A nanobody against muconolactone delta-isomerase

A glycine in one of the target's helices, its backbone left open for want of a side chain, is the most distinctive residue of this site on bacterial muconolactone delta-isomerase. Hydrophobic residues lie beside it, with polar helix and loop residues beyond. All structures and binding outcomes here were computed, and none was measured in an experiment.

Target sequence: MLFSVRLVSRQPPDMSAEAWQQIVAEQYRAVKQLYDSGKIKAIYREVGVGVLAIFEVNDAREMDQIIAGLPMFRYFAETTVHALWDMAPTLASA

Starting nanobody: QVQLVESGGGLVQAGGSLRLSCAASGFTFSSQNMAWYRQAPGKEREWVAAISSVGDTTRYADSVKGRFTISRDNAKNTVYLQMNSLKPEDTAVYYCNVLIFRGRSGYSEYWGQGTQVTVSA

Folding the sequences together gives this model.
Amino acid sequence: MLFSVRLVSRQPPDMSAEAWQQIVAEQYRAVKQLYDSGKIKAIYREVGVGVLAIFEVNDAREMDQIIAGLPMFRYFAETTVHALWDMAPTLASA
Amino acid sequence: QVQLVESGGGLVQAGGSLRLSCAASGFTFSSQNMAWYRQAPGKEREWVAAISSVGDTTRYADSVKGRFTISRDNAKNTVYLQMNSLKPEDTAVYYCNVLIFRGRSGYSEYWGQGTQVTVSA
Repeated sequence: MLFSVRLVSRQPPDMSAEAWQQIVAEQYRAVKQLYDSGKIKAIYREVGVGVLAIFEVNDAREMDQIIAGLPMFRYFAETTVHALWDMAPTLASA
Repeated sequence: QVQLVESGGGLVQAGGSLRLSCAASGFTFSSQNMAWYRQAPGKEREWVAAISSVGDTTRYADSVKGRFTISRDNAKNTVYLQMNSLKPEDTAVYYCNVLIFRGRSGYSEYWGQGTQVTVSA
């Protein structure tokens, strides 16, 4: 199943820059492995906003488990998820 | 307990082939994407290939495209890496990898012990 996931995060005002950078590094490591393993099909910096990623996962429960398990989950200010279906085969048949 | 055990490494001449295996246990193998990584001496560990849980989607690093094939057998809880047209730069320890997300409990990353591949000129 395909999902678009848009994430916007915010550094807590009482967190040091060093502590925040450690969390960001953990997030990027987790995201890189999701990308390398094929769970993330495509990922983009949404300029001035956050991150937009296209996931391919088994079902909506797995999508929820991944999002909730991300290192930055408790710091997400916005999380937007939409279910998708791949139109490319339909277009190839046109 | 999650375990990943690589095998099939060895010494091979340039242009040769090897097939690596990774036996997995301690998790629902058929629900997880699997990956191969490698680490050459003095270099950082790099991603090589990945395969989806059902085996219908594969991804490869540019350096191995067209030469390496990842596959899996969910009945045997095993992932494979067929390596053809091997080059001296493919010399590395090859690792099997899985990343398992557990919701609010976070995630866990698992690695095998690695298997040495040495490609002689």

Residues are numbered sequentially along each chain, not by an antibody scheme. In the starting model, the nanobody's CDR3 lay across that glycine, G69, and the target's A30, Q33 and L34, while CDR1, CDR2 and the framework met the target from Y35 to K39 and at N58. Every edit was to the nanobody, and each mutant was built on and compared with the working design, the best one up to that point.

The first mutant was G103Q, in CDR3, where the glycine made backbone-to-backbone hydrogen bonds with the target's Q65 and G69. It was predicted to be severely damaging. The nanobody could no longer be placed reliably, perhaps because such a close approach of main chains leaves little room for a side chain.

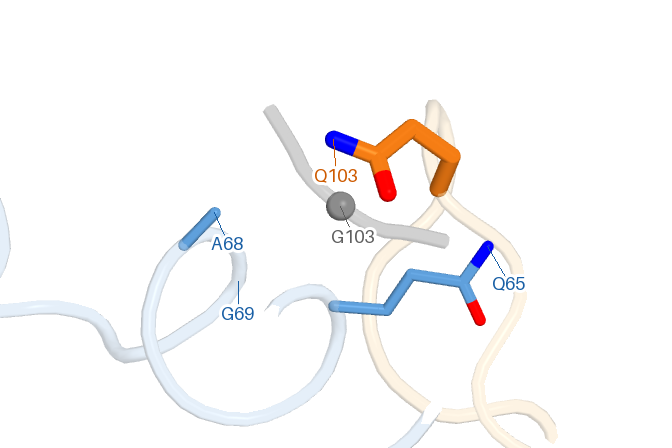
G103Q beside the target's Q65, A68 and G69, with the old side chain gray, the new one orange and target residues blue. Here and below, any dashes link polar atoms that lie close in one sampled model; a bond that most other predictions lack is treated as absent in the text.

G103R put a long, positive side chain at the same backbone contact with Q65 and G69. Here too the prediction was heavy damage, with no dependable model of the complex. Since neutral and charged replacements fared alike, bulk or the loss of glycine's flexibility seemed a likelier cause than charge.

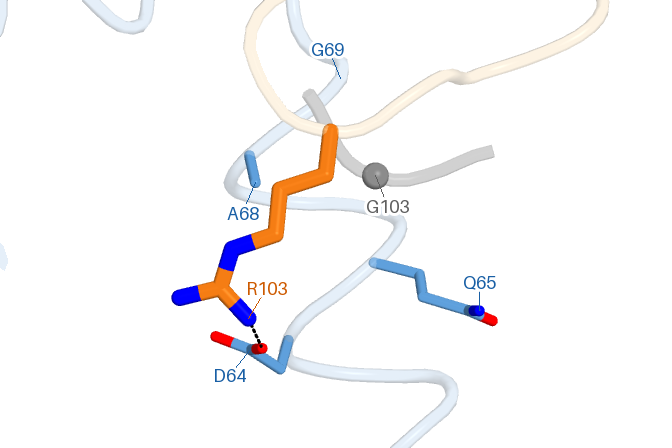
G103R with the target's D64, Q65, A68 and G69.

F101S replaced the CDR3 ring that rested against the target's L34, I66, G69 and L70. The edit was predicted to be very damaging, and the binding mode became uncertain. A small, polar serine presumably could not cover that hydrophobic patch.

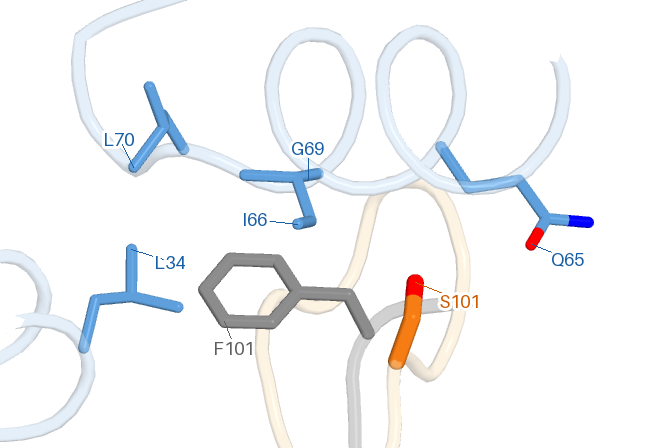
F101S with the target's L34, Q65, I66, G69 and L70.

In S31T+D56G, the CDR1 serine had hydrogen-bonded through its backbone to the target's N58, while the CDR2 aspartate had no persistent contact. The pair was predicted to be advantageous and became the working design. T31 kept the backbone bond, G56 stayed clear of the target, and the nanobody's V54 gained contact with N58. CDR2 may have settled differently, but neither edit could be credited alone.

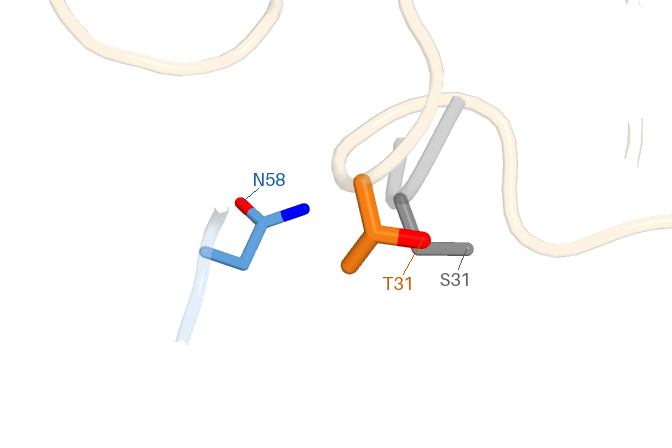
S31T with the target's N58.

V54I+E109K enlarged the CDR2 valine lying against the target's E56 and N58, and reversed the charge of a CDR3 glutamate that formed a salt bridge with R29 and a hydrogen bond with Q33. Together they were predicted to be strongly damaging, leaving no credible placement. A lysine facing R29 could be repulsive, although crowding by the isoleucine was also possible.

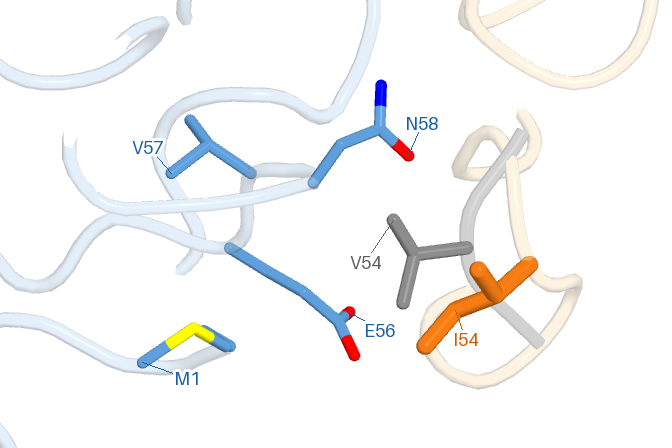
V54I with the target's M1, E56, V57 and N58.

G55D added an acid at a CDR2 position that had made no lasting contact. This was predicted to be advantageous, and it was carried forward. Oddly, D55 sat near the like charge of the target's E56. Around it, the nanobody's S52 gained a hydrogen bond to E56 and V54 reached V57, while S53 lost its bond to N58. The benefit may have come from a shift of the loop, since the aspartate's own contact did not explain it.

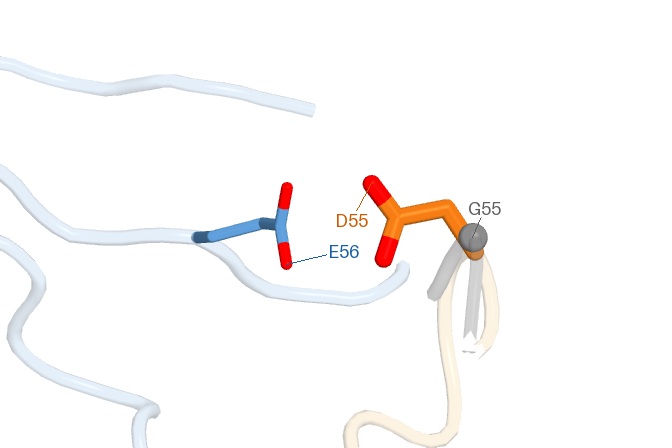
G55D with the target's E56.

D55N+G103P neutralized that aspartate near the target's E56 and put proline in place of the glycine bonded to Q65 and G69. The prediction was severely damaging, and no orientation could be trusted. Proline lacks an amide hydrogen and restricts the backbone, so it was the natural suspect, though the asparagine's share was unknown.

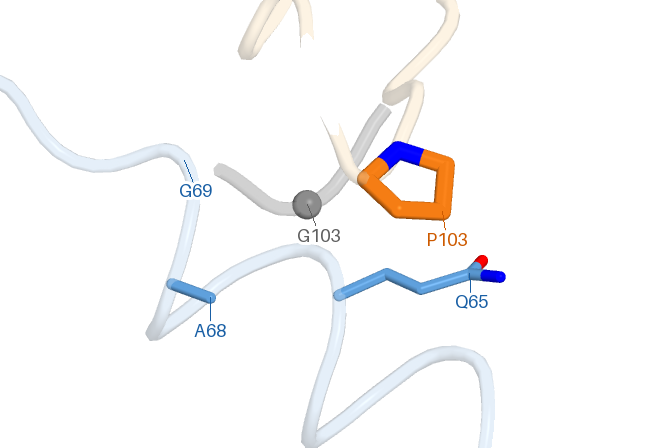
G103P with the target's Q65, A68 and G69.

V54N+G106Q made polar the valine touching the target's E56, V57 and N58, and added a side chain to a CDR3 glycine that only grazed G69. This mutant was predicted to be highly damaging. With no settled complex to inspect, lost nonpolar contact in CDR2 could not be told apart from strain in CDR3.

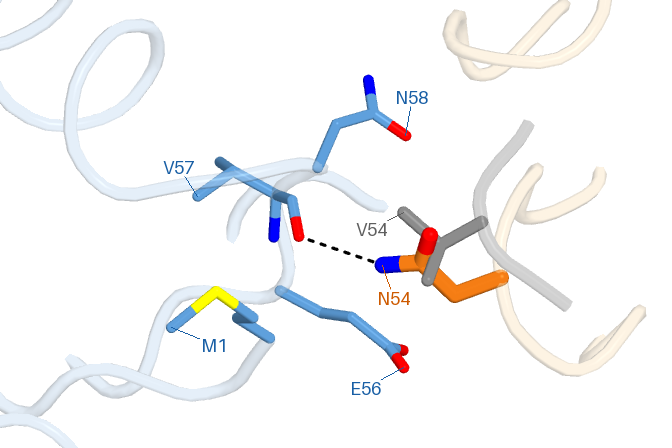
V54N with the target's M1, E56, V57 and N58.

E109G removed the side chain that lay against the target's Q33 and hydrogen-bonded to it. On its own it was predicted to do great damage, and the nanobody had no well-defined position. Losing the Q33 contact may have been responsible, as may a looser base to CDR3.

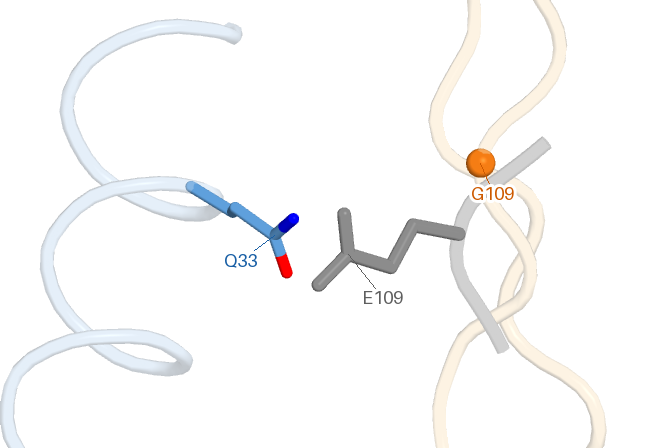
E109G with the target's Q33.

R59I+G103A changed the CDR2 arginine that leaned on the target's Y35 and bonded to the backbone of Y35 and D36, along with the glycine bonded to Q65 and G69. The combination was predicted to be very damaging and gave no reliable structure. Isoleucine cannot supply arginine's side-chain hydrogen bonds, and even a methyl group might crowd position 103, so either edit could have sufficed.

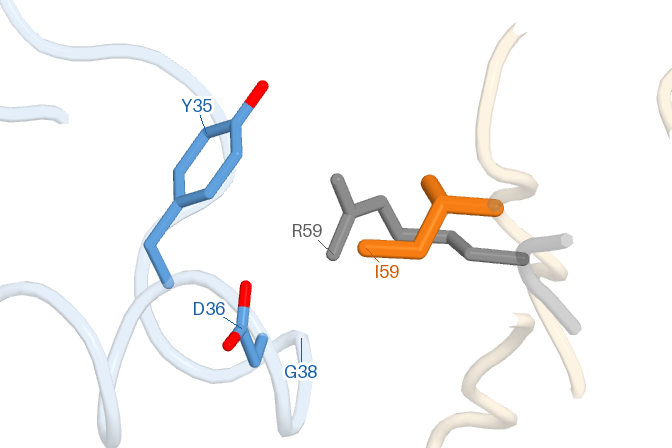
R59I with the target's Y35, D36 and G38.

Y107I exchanged the CDR3 ring resting on the target's A30 and P71 for a branched aliphatic side chain. It was predicted to be strongly damaging. I107 only brushed A30 and G69. The nanobody's R59 traded its backbone partner D36 for I40, its framework Y37 lost a hydrogen bond to D36, and L99 came away from L34. The shorter side chain apparently could not reach P71, and the wider interface shifted.

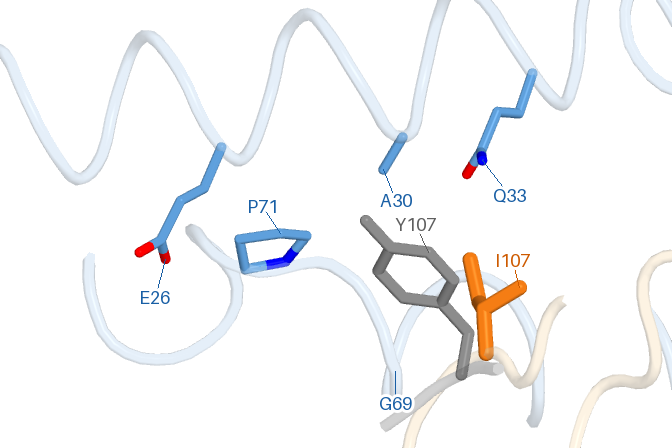
Y107I with the target's E26, A30, Q33, G69 and P71.

S52K lengthened the CDR2 serine that hydrogen-bonded to the target's E56. The edit was predicted to be tolerated, with essentially no change, and was not kept. K52 formed a salt bridge with E56 and touched G38, but the nanobody's V54 lost V57. The gains and losses may simply have cancelled.

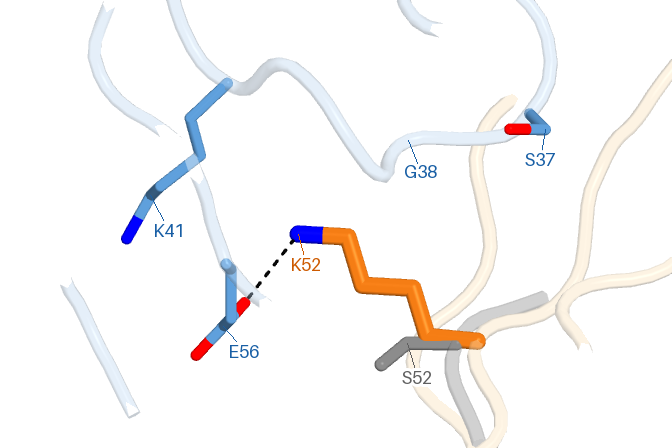
S52K with the target's S37, G38, K41 and E56.

L99Q put an amide in place of the CDR3 leucine lying against the target's Q33 and L34. The prediction was advantageous, and Q99 joined the working design. It remained against Q33 and added hydrogen bonds to the backbone of A30 and L34. Glutamine, of similar bulk, probably satisfied main-chain polar groups that leucine could only cover.

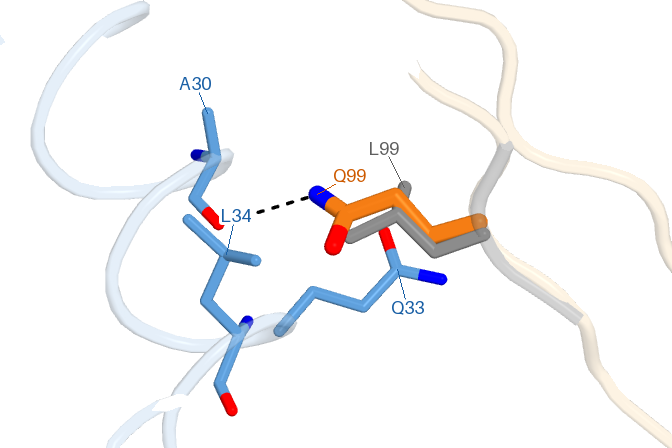
L99Q with the target's A30, Q33 and L34.

Q99R+R104S replaced that glutamine, with its bonds to the target's A30 and L34, and shortened a CDR3 arginine in light contact with A68 and F73. Severe damage was predicted, and the complex was poorly defined. Arginine may have been too long for the space at position 99, but a role for R104 could not be excluded.

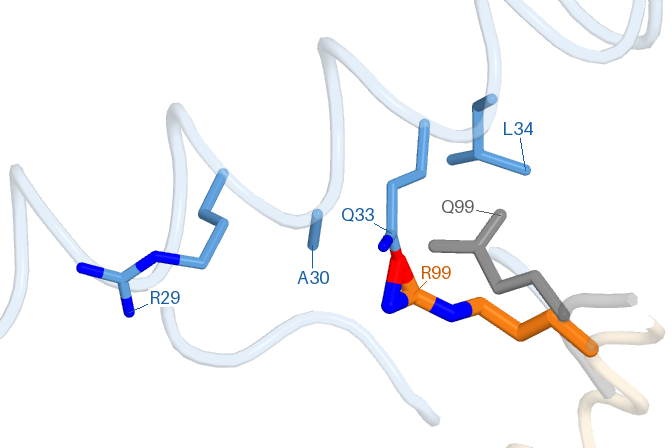
Q99R with the target's R29, A30, Q33 and L34.

Y107L tried another aliphatic residue in place of the tyrosine on the target's A30 and P71. It was predicted to be highly damaging, and no convincing arrangement emerged. Taken with the isoleucine, this suggested that hydrophobicity was not enough, and that the tyrosine's reach or flat face mattered.

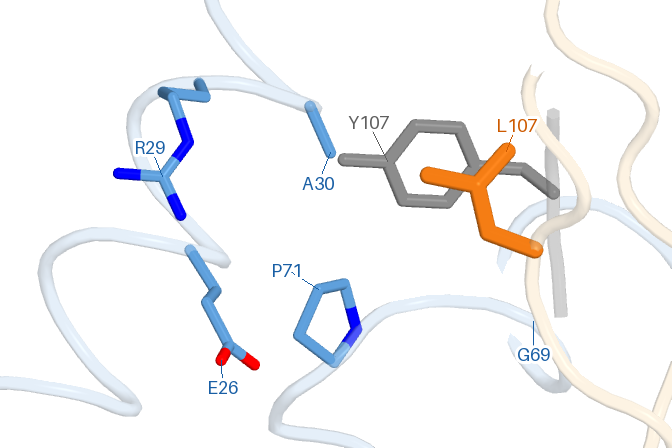
Y107L with the target's E26, R29, A30, G69 and P71.

S53K+N97Q lengthened both a CDR2 serine at the fringe of the target's K39 and N58 and the CDR3 asparagine hydrogen-bonded to Q33. The pair was predicted to be very damaging, with the nanobody's placement left in doubt. The lysine might have been repelled by K39, or the glutamine might have overshot Q33.

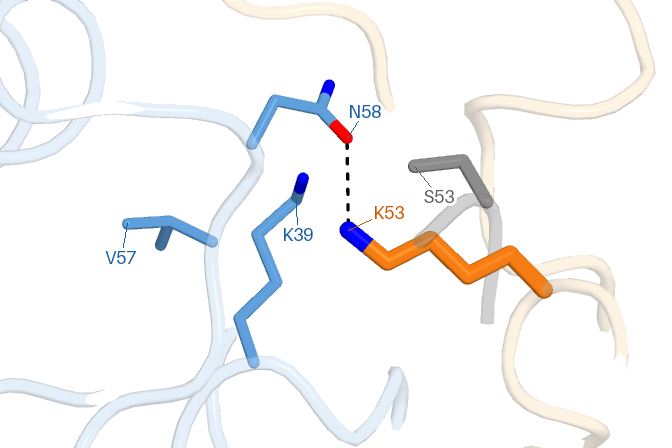
S53K with the target's K39, V57 and N58.

D55L swapped the aspartate near the target's E56 for a hydrophobic residue. This was predicted to be severely damaging. No trustworthy complex remained, even though the like-charge pairing was gone. Glycine and aspartate both suit tight turns better than leucine does, so loop shape may have outweighed charge here.

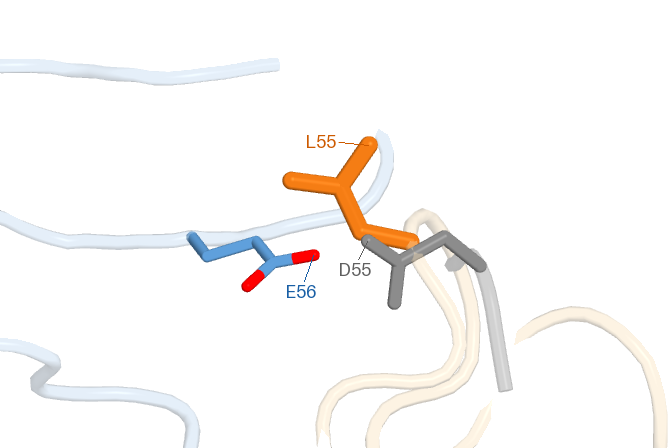
D55L with the target's E56.

G106M gave a long side chain to the CDR3 glycine that skimmed the target's G69. A strongly damaging effect was predicted. M106 itself still only skimmed G69, but the nanobody's G103 lost its backbone bonds to Q65 and G69, R104 and S105 bonded to the backbone of A68 instead, and Y37 lost its close fit against D36. The methionine seemed to have reshaped the loop, and the new bonds did not compensate.

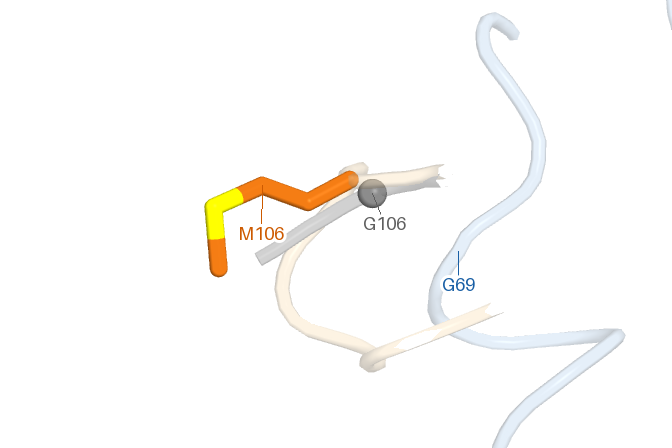
G106M with the target's G69.

V54H+F101Y replaced the valine against the target's E56, V57 and N58, and added a hydroxyl to the ring on L34, I66, G69 and L70. The mutant was predicted to be very damaging. Y101 kept the ring's contacts, but H54 retained only E56, and the nanobody lost the hydrogen bonds from S52 to E56 and from Q99 to A30. Either a displaced CDR2 or a hydroxyl in hydrophobic surroundings could have been the cause.

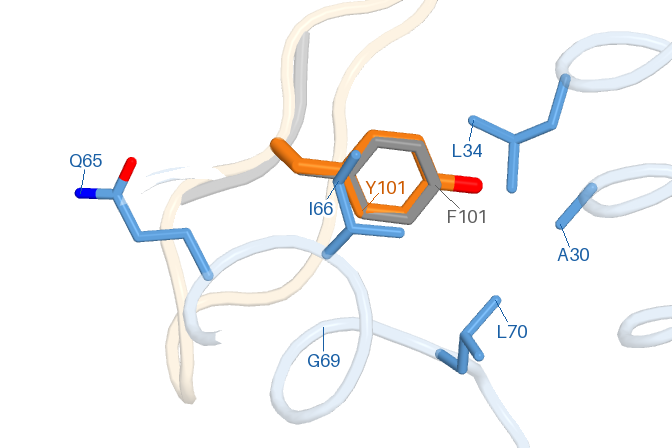
F101Y with the target's A30, L34, Q65, I66, G69 and L70.

The best design overall carried S31T+G55D+D56G+L99Q. It was predicted to bind far better than the starting nanobody, and its interface was modelled with confidence.

Final nanobody: QVQLVESGGGLVQAGGSLRLSCAASGFTFSTQNMAWYRQAPGKEREWVAAISSVDGTTRYADSVKGRFTISRDNAKNTVYLQMNSLKPEDTAVYYCNVQIFRGRSGYSEYWGQGTQVTVSA

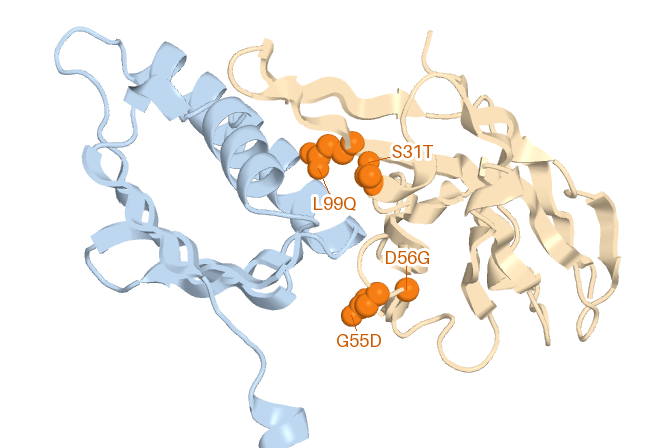
The final complex, with the target pale blue, the nanobody pale orange and side chains that differ from the start as orange spheres.

For this target, the predictions favored a CDR3 with phenylalanine at 101 over the target's L34, I66, G69 and L70, tyrosine at 107 over A30 and P71, and glycine at 103, where the backbone met Q65 and G69. They also favored glycine at 106, glutamine at 99 to bond with the backbone of A30 and L34, and glutamate at 109 beside Q33. In CDR2, aspartate was preferred at 55, and either serine or lysine at 52 could partner the target's E56. T31 and G56 were favored as a pair. The nanobody's V54, R59 and N97 made contacts that looked worth keeping, though none was changed alone, and its N33, Y37, W47 and A50 met the target's D36, S37 and K39 without being tested. The predictions argued against bulky side chains at 103 or 106, serine at 101, aliphatic replacements at 107, glycine at 109 and leucine at 55.